# Interface edits in an antibody Fv designed against 7,8-dihydroneopterin aldolase

The target is 7,8-dihydroneopterin aldolase from unclassified Candidatus Dadabacteria.

Target sequence: MIIKIENLRLRTVVGIFEWEKKVKQDIVINIEIEFDGREAVEKDDIAFTVDYKSITKRIISEVEGREFNLIERIAGDVVSIILEDGRVSKATAKVDKPGALRFADTVSVIHSESK

Starting heavy chain (HC) and light chain (LC), each numbered sequentially: VH: DVQLQESGPSLVKPSQTLSLTCSVTGDSRRIPSMSWIRKFPGNRLEYMGYVFAKGETIYNPSLKSRISITRDTSKNQYYLDLNSVTTEDTATYYCANRKFEYWGQGTLVTVSA VL: DIVLTQSPATLSVTPGNSVSLSCRASQSVYKNLHWYQQKSHESPRLLIKYASKLESGIPSRFRGRGRGTRFRLSINSVETEDFGMYFCQQGNLPHTTFGGGTKLEIK

Folding the sequences together gives this model.
């Protein structure tokens, strides 16, 4: 079973240039969480599913509370946070940095990890 | 990369507050999330608590009434306060990052009259 | 709290032989079970994450397996540097817990 968190919009310091170190930039995060949903379907009980609200709060705290050089690091940290939920078997994060290239809509990093 | 160092008194009297500092150095000076763990003389490890990057905390329920974990972003330091200590709080205290990949060297704190 | 029970408490082995250490959880921790080594006068060192994933820089003689409530750490052909304490840890936040440890010592 897959939970998607779509277009999570955050602001953080990211980049290697001096001007980037002084300002927060918009980033967009798309998340896929893979888990065994059989008990959640059978029991209809929140105790048997992934607490995506809690996961999102942790992601916001860690991404907006830190500064980054690379969006690769953001993607890695986001996946690491998601995998801390015992029910999760695989996590995928796509991190977009709009405006990173003058003539492109965005630059994206996609990171995925399975247990 | 990231280096962690615990500091504080090695001897604390019963009923006093145990206060320790974890200092973070290395390539990144931004404050990561931080955990405190202790190891008792019998080699049992106990997770004490965790402070998020934005300052929220989660504590081991067995310690919740006595523990405080805080941070100072300007100093890259994290603090552990454990109130009303007894001889059962004698342990080696460690700080560690979120993933437990980096640990400080540990500091032995003895609680004795 | 999730209780992790490690067995045996002490394991004596001659270098070159293989060993297996057990960790049992009081309820399912899925694959969120990690293994640490701690040698005398050193900080704990992560060996295995998510039950079976070997941490970078850890020798391939270490192997983890299990899911749910039963987990094992195996060391093939024990070397003299492997003696020390071994801990399991269930990594579910906010209530992470550690096992009581297994001391691996020279026979």
């Amino acid at each position: 079973m897959i939970i998607k968190i779509e277009n999570l919009r955050l602001r953080t310091v990211v980049g290697i240039f001096e001007w980037e170190k002084k300002v927060k930039q918009d980033i967009v995060i798309n998340i896929e969480i893979e888990f065994d949903g059989r008990e959640a379907v059978e029991k209809d009980d929140i105790a048997f599913t992934v607490d995506y609200k809690s996961i999102t709060k942790r992601i916001i705290s860690e991404v907006e509370g830190r500064e980054f050089n690379l969006i690769e690091r953001i993607a890695g940290d986001v996946v690491s946070i998601i995998l801390e939920d015992g029910r999760v078997s695989k996590a995928t994060a796509k991190v977009d940095k709009p405006g990173a290239l003058r003539f492109a809509d965005t630059v994206s990093v996609i990171h995925s990890e399975s247990k | 990369d990231v280096q962690l160092q615990e500091s504080g008194p090695s001897l604390v009297k019963p009923s006093q507050t145990l206060s320790l500092t974890c200092s973070v150095t290395g390539d990144s000076r931004r404050i990561p999330s931080m955990s405190w763990i202790r190891k008792f003389p019998g080699n049992r490890l106990e997770y004490m608590g965790y402070v998020f990057a934005k300052g929220e905390t989660i504590y081991n329920p067995s310690l919740k009434s006595r523990i405080s974990i805080t941070r100072d972003t300007s100093k890259n330091q994290y603090y552990l306060d454990l109130n009303s200590v007894t001889t059962e709080d004698t342990a080696t205290y460690y700080c560690a990052n979120r993933k437990f990949e980096y640990w400080g060297q540990g500091t032995l704190v003895t609680v004795s009259a | 709290d999730i209780v992790l029970t490690q067995s045996p408490a002490t394991l004596s082995v001659t270098p070159g032989n293989s060993v297996s250490l057990s960790c049992r959880a009081s309820q399912s921790v899925y694959k969120n079970l990690h293994w640490y080594q701690q040698k005398s006068h050193e900080s704990p060192r992560l060996l295995i994450k998510y039950a079976s994933k070997l941490e970078s820089g850890i020798p391939s003689r270490f192997r983890g397996r299990g899911r749910g409530t039963r987990f094992r750490l195996s060391i093939n052909s024990v070397e003299t540097e492997d003696f020390g304490m071994y801990f399991c840890q269930q990594g579910n936040l906010p209530h992470t817990t550690f096992g009581g440890g297994t001391k691996l010592e020279i026979k």

All structures and binding outcomes here are computed predictions, and none is a measurement.

## Trial 1

The edit is HC K54->S. In the starting design, which is the first template, this lysine rests against target S61, E64 and G65 and forms a salt bridge with E64. The verdict is a large gain in predicted binding.

HC S54 gives up the salt bridge but hydrogen bonds to the backbone of target S61 through both its backbone and its hydroxyl. HC Y50 also gains contact with target E62. The short side chain probably lets the loop settle closer to the target helix. This variant becomes the template.

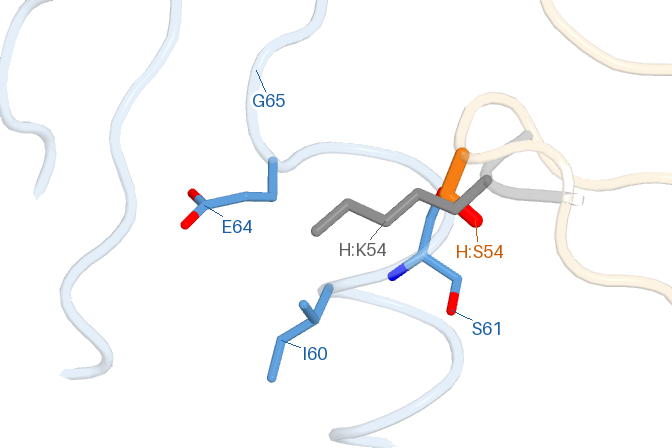
HC K54->S, with the old side chain gray, the new one orange, and target I60, S61, E64 and G65 blue. The close-ups each come from a single predicted structure, whose polar contacts are dashed; only those that persist from model to model count as bonds in the text.

## Trial 2

HC E56->Q is paired with LC Y30->T. The glutamate hydrogen bonds to target S61, and the tyrosine lies against target G86 and R87. Given these edits, the model expects greatly diminished binding.

HC Q56 keeps its bond, while LC T30 trades the ring's packing for a hydrogen bond to the backbone of target G86. Lost cover over this loop is a plausible cause, though neither edit is isolated. The template stands.

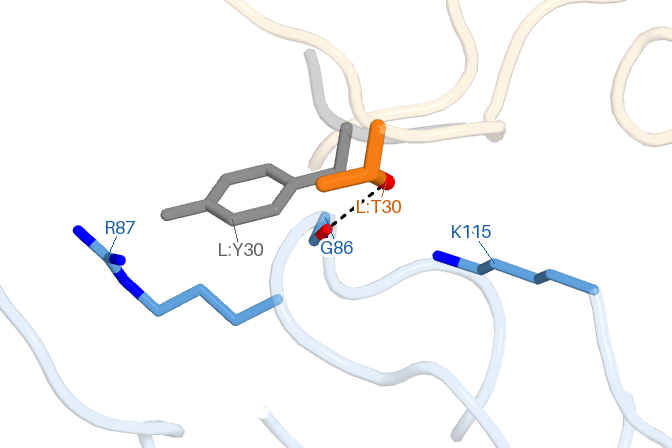
LC Y30->T beside target G86, R87 and K115.

## Trial 3

HC E101->D shortens a CDR-H3 residue that has no stable contact with the target. The bottom line is that predicted binding is essentially unaffected.

The aspartate keeps the charge and also makes no lasting contact, which likely explains the indifference. The edit is not retained.

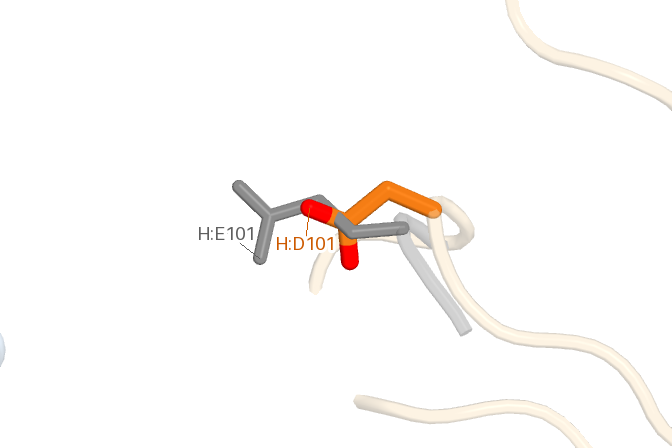
HC E101->D, with no target residue near enough to be drawn.

## Trial 4

The edits are LC Y30->A and LC N32->R. The tyrosine covers target G86 and R87, while the asparagine touches G86 and hydrogen bonds to the backbone of target E84. The variant is expected to bind far more weakly than the template.

The model cannot place it reliably, so its contacts are unknown. Removing a ring and adding a long, charged side chain may each disturb the fit. Both edits are dropped.

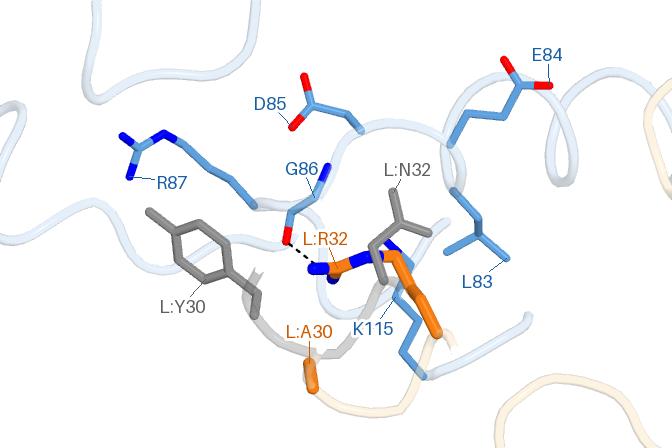
LC N32->R and LC Y30->A near target L83 through R87 and K115.

## Trial 5

HC S54->T accompanies LC N32->Y. The serine hydrogen bonds to the backbone of target S61, and the asparagine to that of target E84. Under these edits, the modelled interface becomes much weaker.

No dependable binding geometry emerges. Both replacements add bulk where the binder meets the target backbone, so crowding at either site is possible. The template is unchanged.

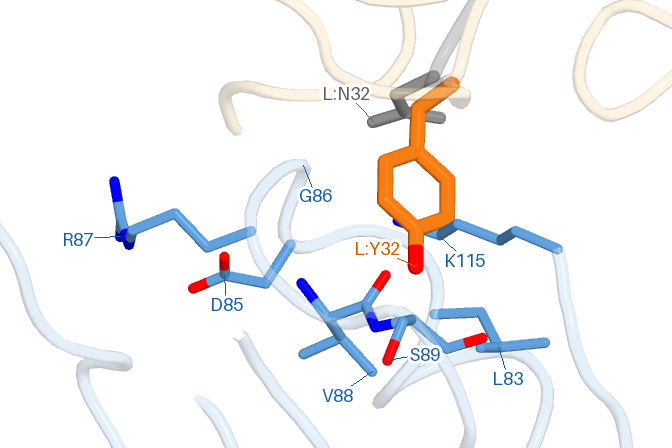
LC N32->Y, laid onto the template's pose, near target L83, D85, G86, R87 and K115.

## Trial 6

This trial combines HC R29->Q with LC Y30->S. The arginine hydrogen bonds to target N69 but sits near the like charge of target K21, and the tyrosine lies on target G86 and R87. The predicted verdict is a large loss.

HC Q29 only grazes target R66, E67, N69 and R73, and LC S30 hardly reaches target G86. Any relief of repulsion seems outweighed by the lost contacts. Neither edit is kept.

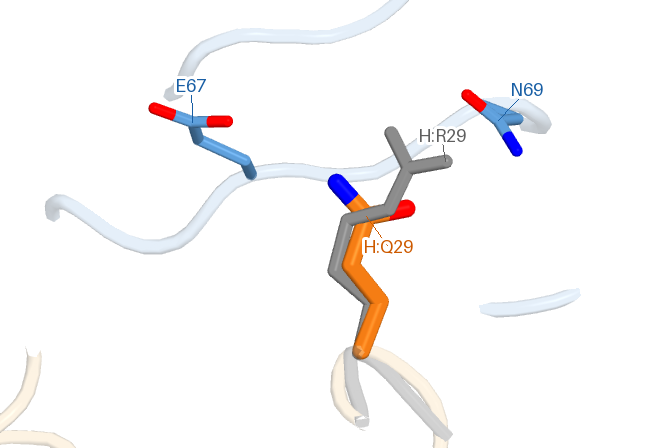
HC R29->Q beside target E67 and N69.

## Trial 7

The edits are LC K53->S and LC N92->K. The old lysine hydrogen bonds to the backbone of target S114 and leans on target K115, while the asparagine bonds to the backbone of target G86. Given this pair, the model expects sharply diminished binding.

The variant's placement is too uncertain to assign contacts. Serine may be too short to reach the target's C-terminus, or lysine may fit poorly beside target G86. The template stays.

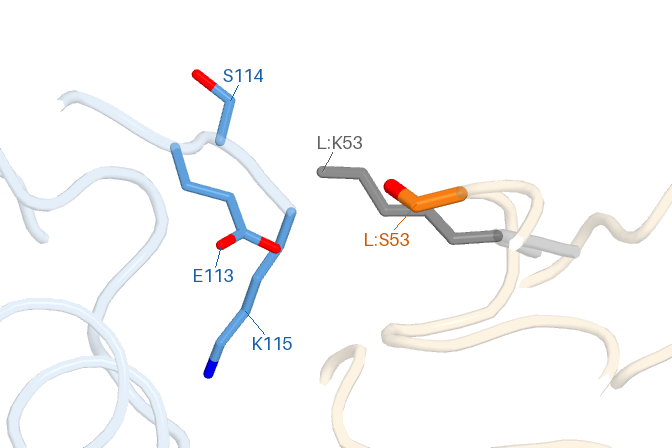
LC K53->S beside target E113, S114 and K115.

## Trial 8

HC R29->L comes with HC I31->V. The arginine bonds to target N69 close to target K21, and the isoleucine has no persistent target contact. The bottom line is improved predicted binding.

HC L29 now rests against target E67, while HC V31 remains out of steady contact. Leucine plausibly removes the repulsion while supplying packing that glutamine did not, although a contribution from valine cannot be excluded. Both edits enter the template.

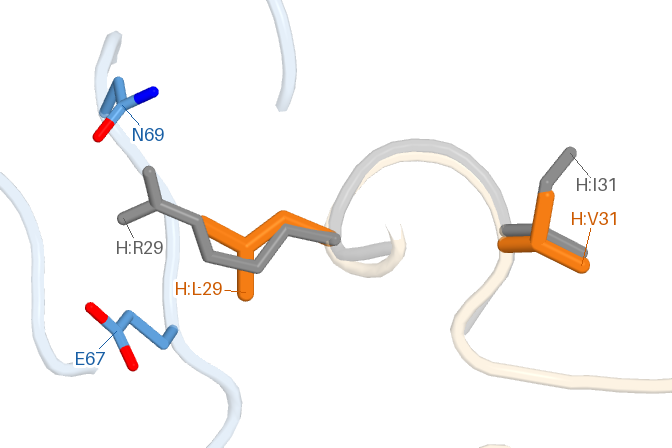
HC R29->L and HC I31->V with target E67 and N69.

## Trial 9

LC Y30->G is paired with LC N32->I. In this template, the tyrosine covers target G86 and R87 and hydrogen bonds to R87, and the asparagine bonds to the backbone of target E84. The variant is predicted to bind far more weakly than the template.

LC G30 makes no stable contact. LC I32 touches target G86, but its side chain cannot hydrogen bond. HC S33 and HC R98 also lose their links to target E62, suggesting that the disturbance spreads across the interface. The edits are discarded.

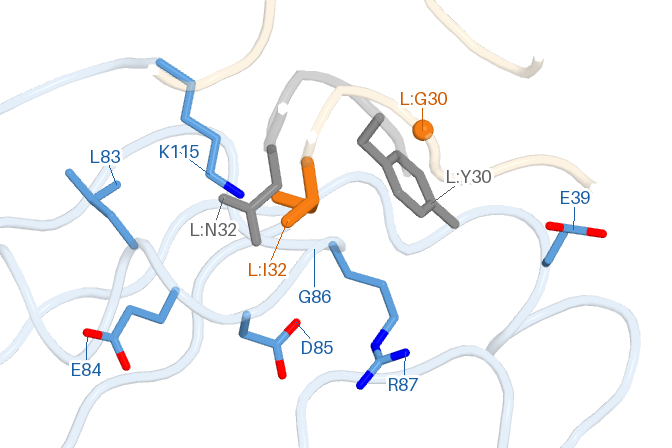
LC N32->I and LC Y30->G near target E84, G86, R87 and K115.

## Trial 10

HC R98->A replaces a CDR-H3 arginine that forms salt bridges with target E62 and E84 and touches target I81. Under this edit, the computed interface becomes much weaker.

The model finds no trustworthy arrangement for the complex. This single edit shows the arginine's importance, probably because its long, positive side chain ties together acidic residues on two helices. The template keeps it.

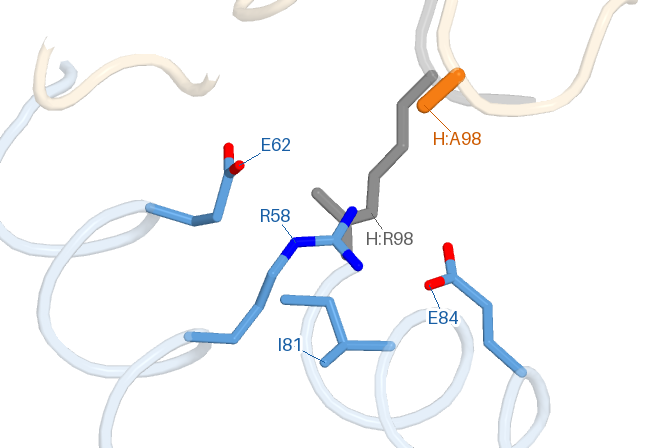
HC R98->A among target R58, E62, I81 and E84.

## Trial 11

HC S54->L replaces the serine that makes two hydrogen bonds to the backbone of target S61. The verdict is a large predicted loss.

Leucine touches target S61, E64 and G65, as the original lysine did. Its backbone still bonds to S61, but the backbone-to-backbone bond is gone, and HC Y50 and HC R98 each lose a contact with target E62. A bulky residue here seems to hold the loop off the helix. Serine stays.

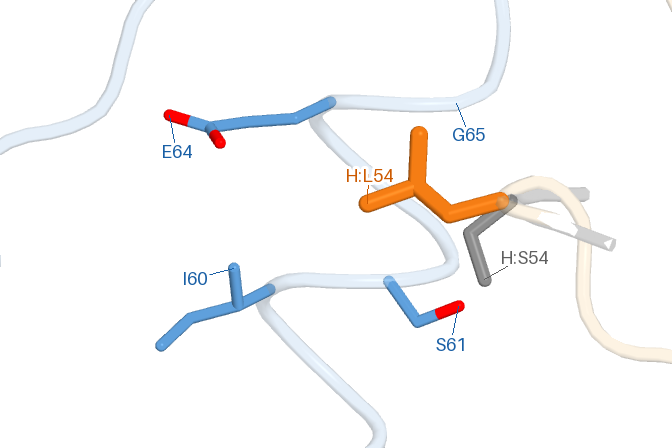
HC S54->L beside target I60, S61, E64 and G65.

## Trial 12

The edits are LC Y30->H and LC P94->T. The tyrosine engages target G86 and R87, whereas the proline only brushes target R58. Given these edits, the model expects roughly unaltered binding.

LC H30 still lies on target G86, and LC T94 has no lasting contact. A ring at LC 30 may preserve enough packing even without target R87. The hydroxyl bond from HC S54 to target S61 also disappears at no evident cost. The template is unchanged.

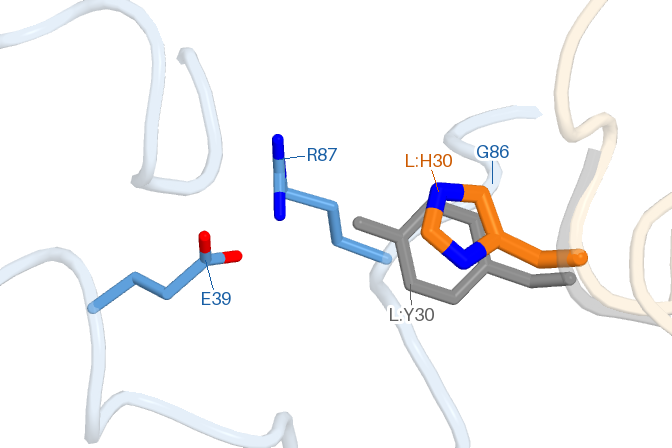
LC Y30->H near target E39, G86 and R87.

## Trial 13

HC F52->Y adds a hydroxyl to a ring lying across target R58, S61 and E62. The bottom line is no appreciable change in predicted binding.

Tyrosine touches the same residues, suggesting that the ring does the work and the hydroxyl adds little. The template keeps phenylalanine.

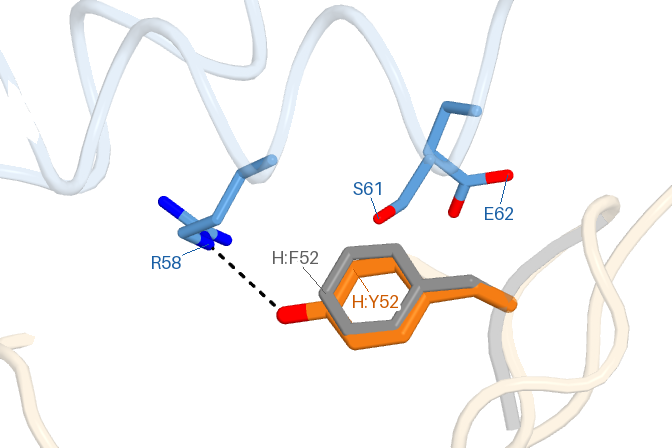
HC F52->Y beside target R58, S61 and E62.

## Trial 14

HC F52->M puts a flexible chain in place of the same ring over target R58, S61 and E62. The variant is expected to bind more weakly than the template.

Methionine retains target S61 and E62 but loses R58. HC S33, Y50 and R98 each lose a contact with target E62, so the rigid ring may help organize its neighbours. The edit is dropped.

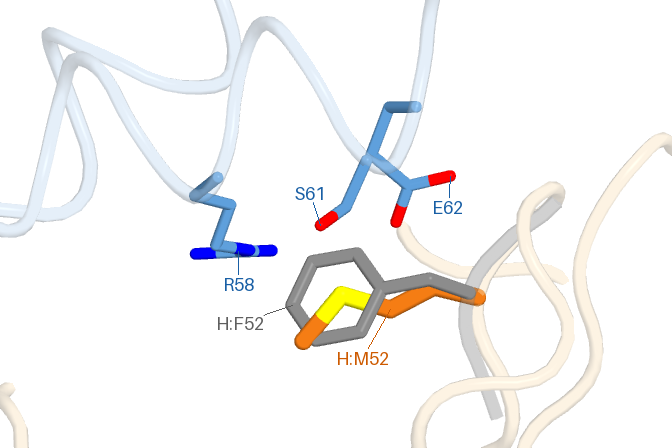
HC F52->M beside target R58, S61 and E62.

## Trial 15

HC Y50->D accompanies HC R98->K. The tyrosine touches and hydrogen bonds to target E62, and the arginine bridges target E62 and E84. Under these edits, the modelled interface becomes far weaker.

HC D50 has no stable contact, HC K98 merely skims target R58 and E84, and HC S33 loses its bond to target E62. Aspartate may be repelled by that glutamate, and lysine lacks arginine's broad bonding group, but their effects cannot be separated. The template stands.

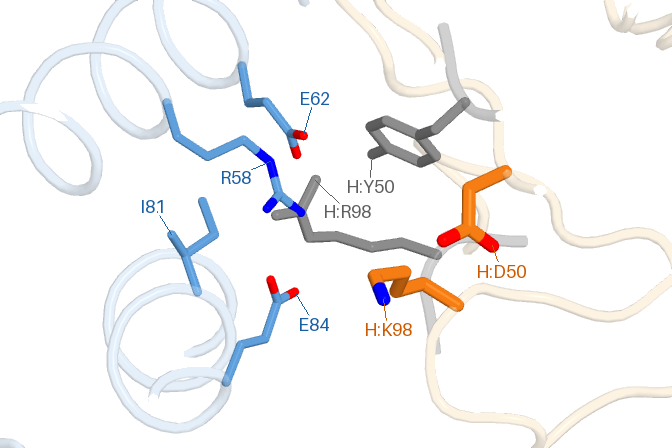
HC R98->K and HC Y50->D among target R58, E62, I81 and E84.

## Trial 16

This trial combines HC P32->A with HC S54->G. The proline sits against target R66, and the serine touches and bonds to target S61. The computed verdict is a large loss.

HC A32 still meets target R66, and HC G54 keeps backbone hydrogen bonds to target S61. However, packing is lost at HC 54, between HC L29 and target E67, and between HC Y50 and target E62. Both edits make the backbone more flexible, which may loosen the loops. Neither is kept.

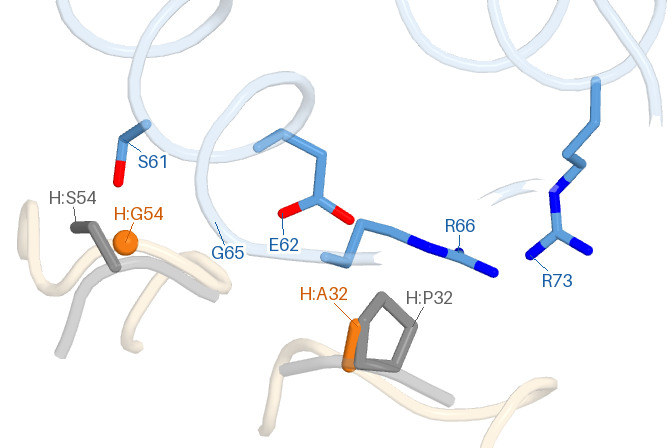
HC S54->G and HC P32->A near target S61, E62, G65, R66 and R73.

## Trial 17

The edits are HC R30->L and LC G91->K. The arginine hydrogen bonds to target R73 through its backbone, and the glycine scarcely reaches target E84. Given this pair, the model expects improved binding.

HC L30 keeps the backbone bond, while LC K91 lies against target E84 and forms a salt bridge with it. The HC S54 hydroxyl bond and the bridge from HC R98 to target E62 are lost. The new charge pair is a likely benefit, though removing a positive charge near target R73 may also help. Both edits enter the template.

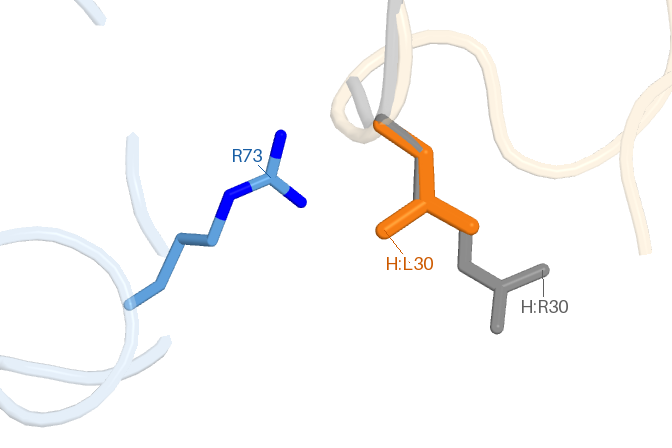
HC R30->L beside target R73.

## Final design

The best design carries HC R29->L, R30->L, I31->V and K54->S, together with LC G91->K. It is predicted to bind far better than the start, and its interface is modelled with confidence.

Final sequence: VH: DVQLQESGPSLVKPSQTLSLTCSVTGDSLLVPSMSWIRKFPGNRLEYMGYVFASGETIYNPSLKSRISITRDTSKNQYYLDLNSVTTEDTATYYCANRKFEYWGQGTLVTVSA VL: DIVLTQSPATLSVTPGNSVSLSCRASQSVYKNLHWYQQKSHESPRLLIKYASKLESGIPSRFRGRGRGTRFRLSINSVETEDFGMYFCQQKNLPHTTFGGGTKLEIK

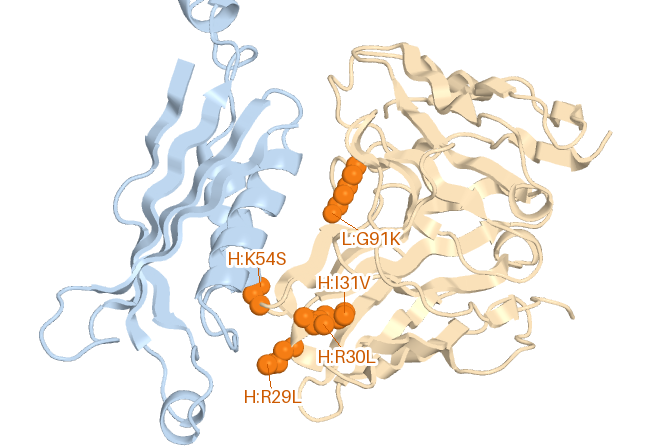
The final complex, with the target pale blue, the binder pale orange, and side chains that differ from the start as orange spheres.

## What the target wants from a binder

The predictions favor positive side chains facing the target's acidic helix residues. In the final design, HC R98 bridges target D77 and E84, and LC K91 also pairs with E84. Along target R58, S61 and E62, they favor an aromatic ring at HC 52 and a compact serine at HC 54, whose close backbone approach seems to matter more than its hydroxyl bond. HC S33 and Y50 supply hydrogen bonds to target E62. Leucines at HC 29 and 30 are favored over arginines, although each arrives with a second edit.

On the light chain, the favored designs keep a ring at LC 30 over target G86, an asparagine at LC 32 bonding to the target backbone, and LC Y50 and K53 against the target's C-terminus.

Single edits argue against bulk at HC 54, methionine at HC 52 and alanine at HC 98. On the weaker evidence of paired edits, the predictions also disfavor small residues at LC 30, replacing LC N32, shortening LC K53, combining HC D50 with HC K98, and adding flexibility at HC 32 and 54.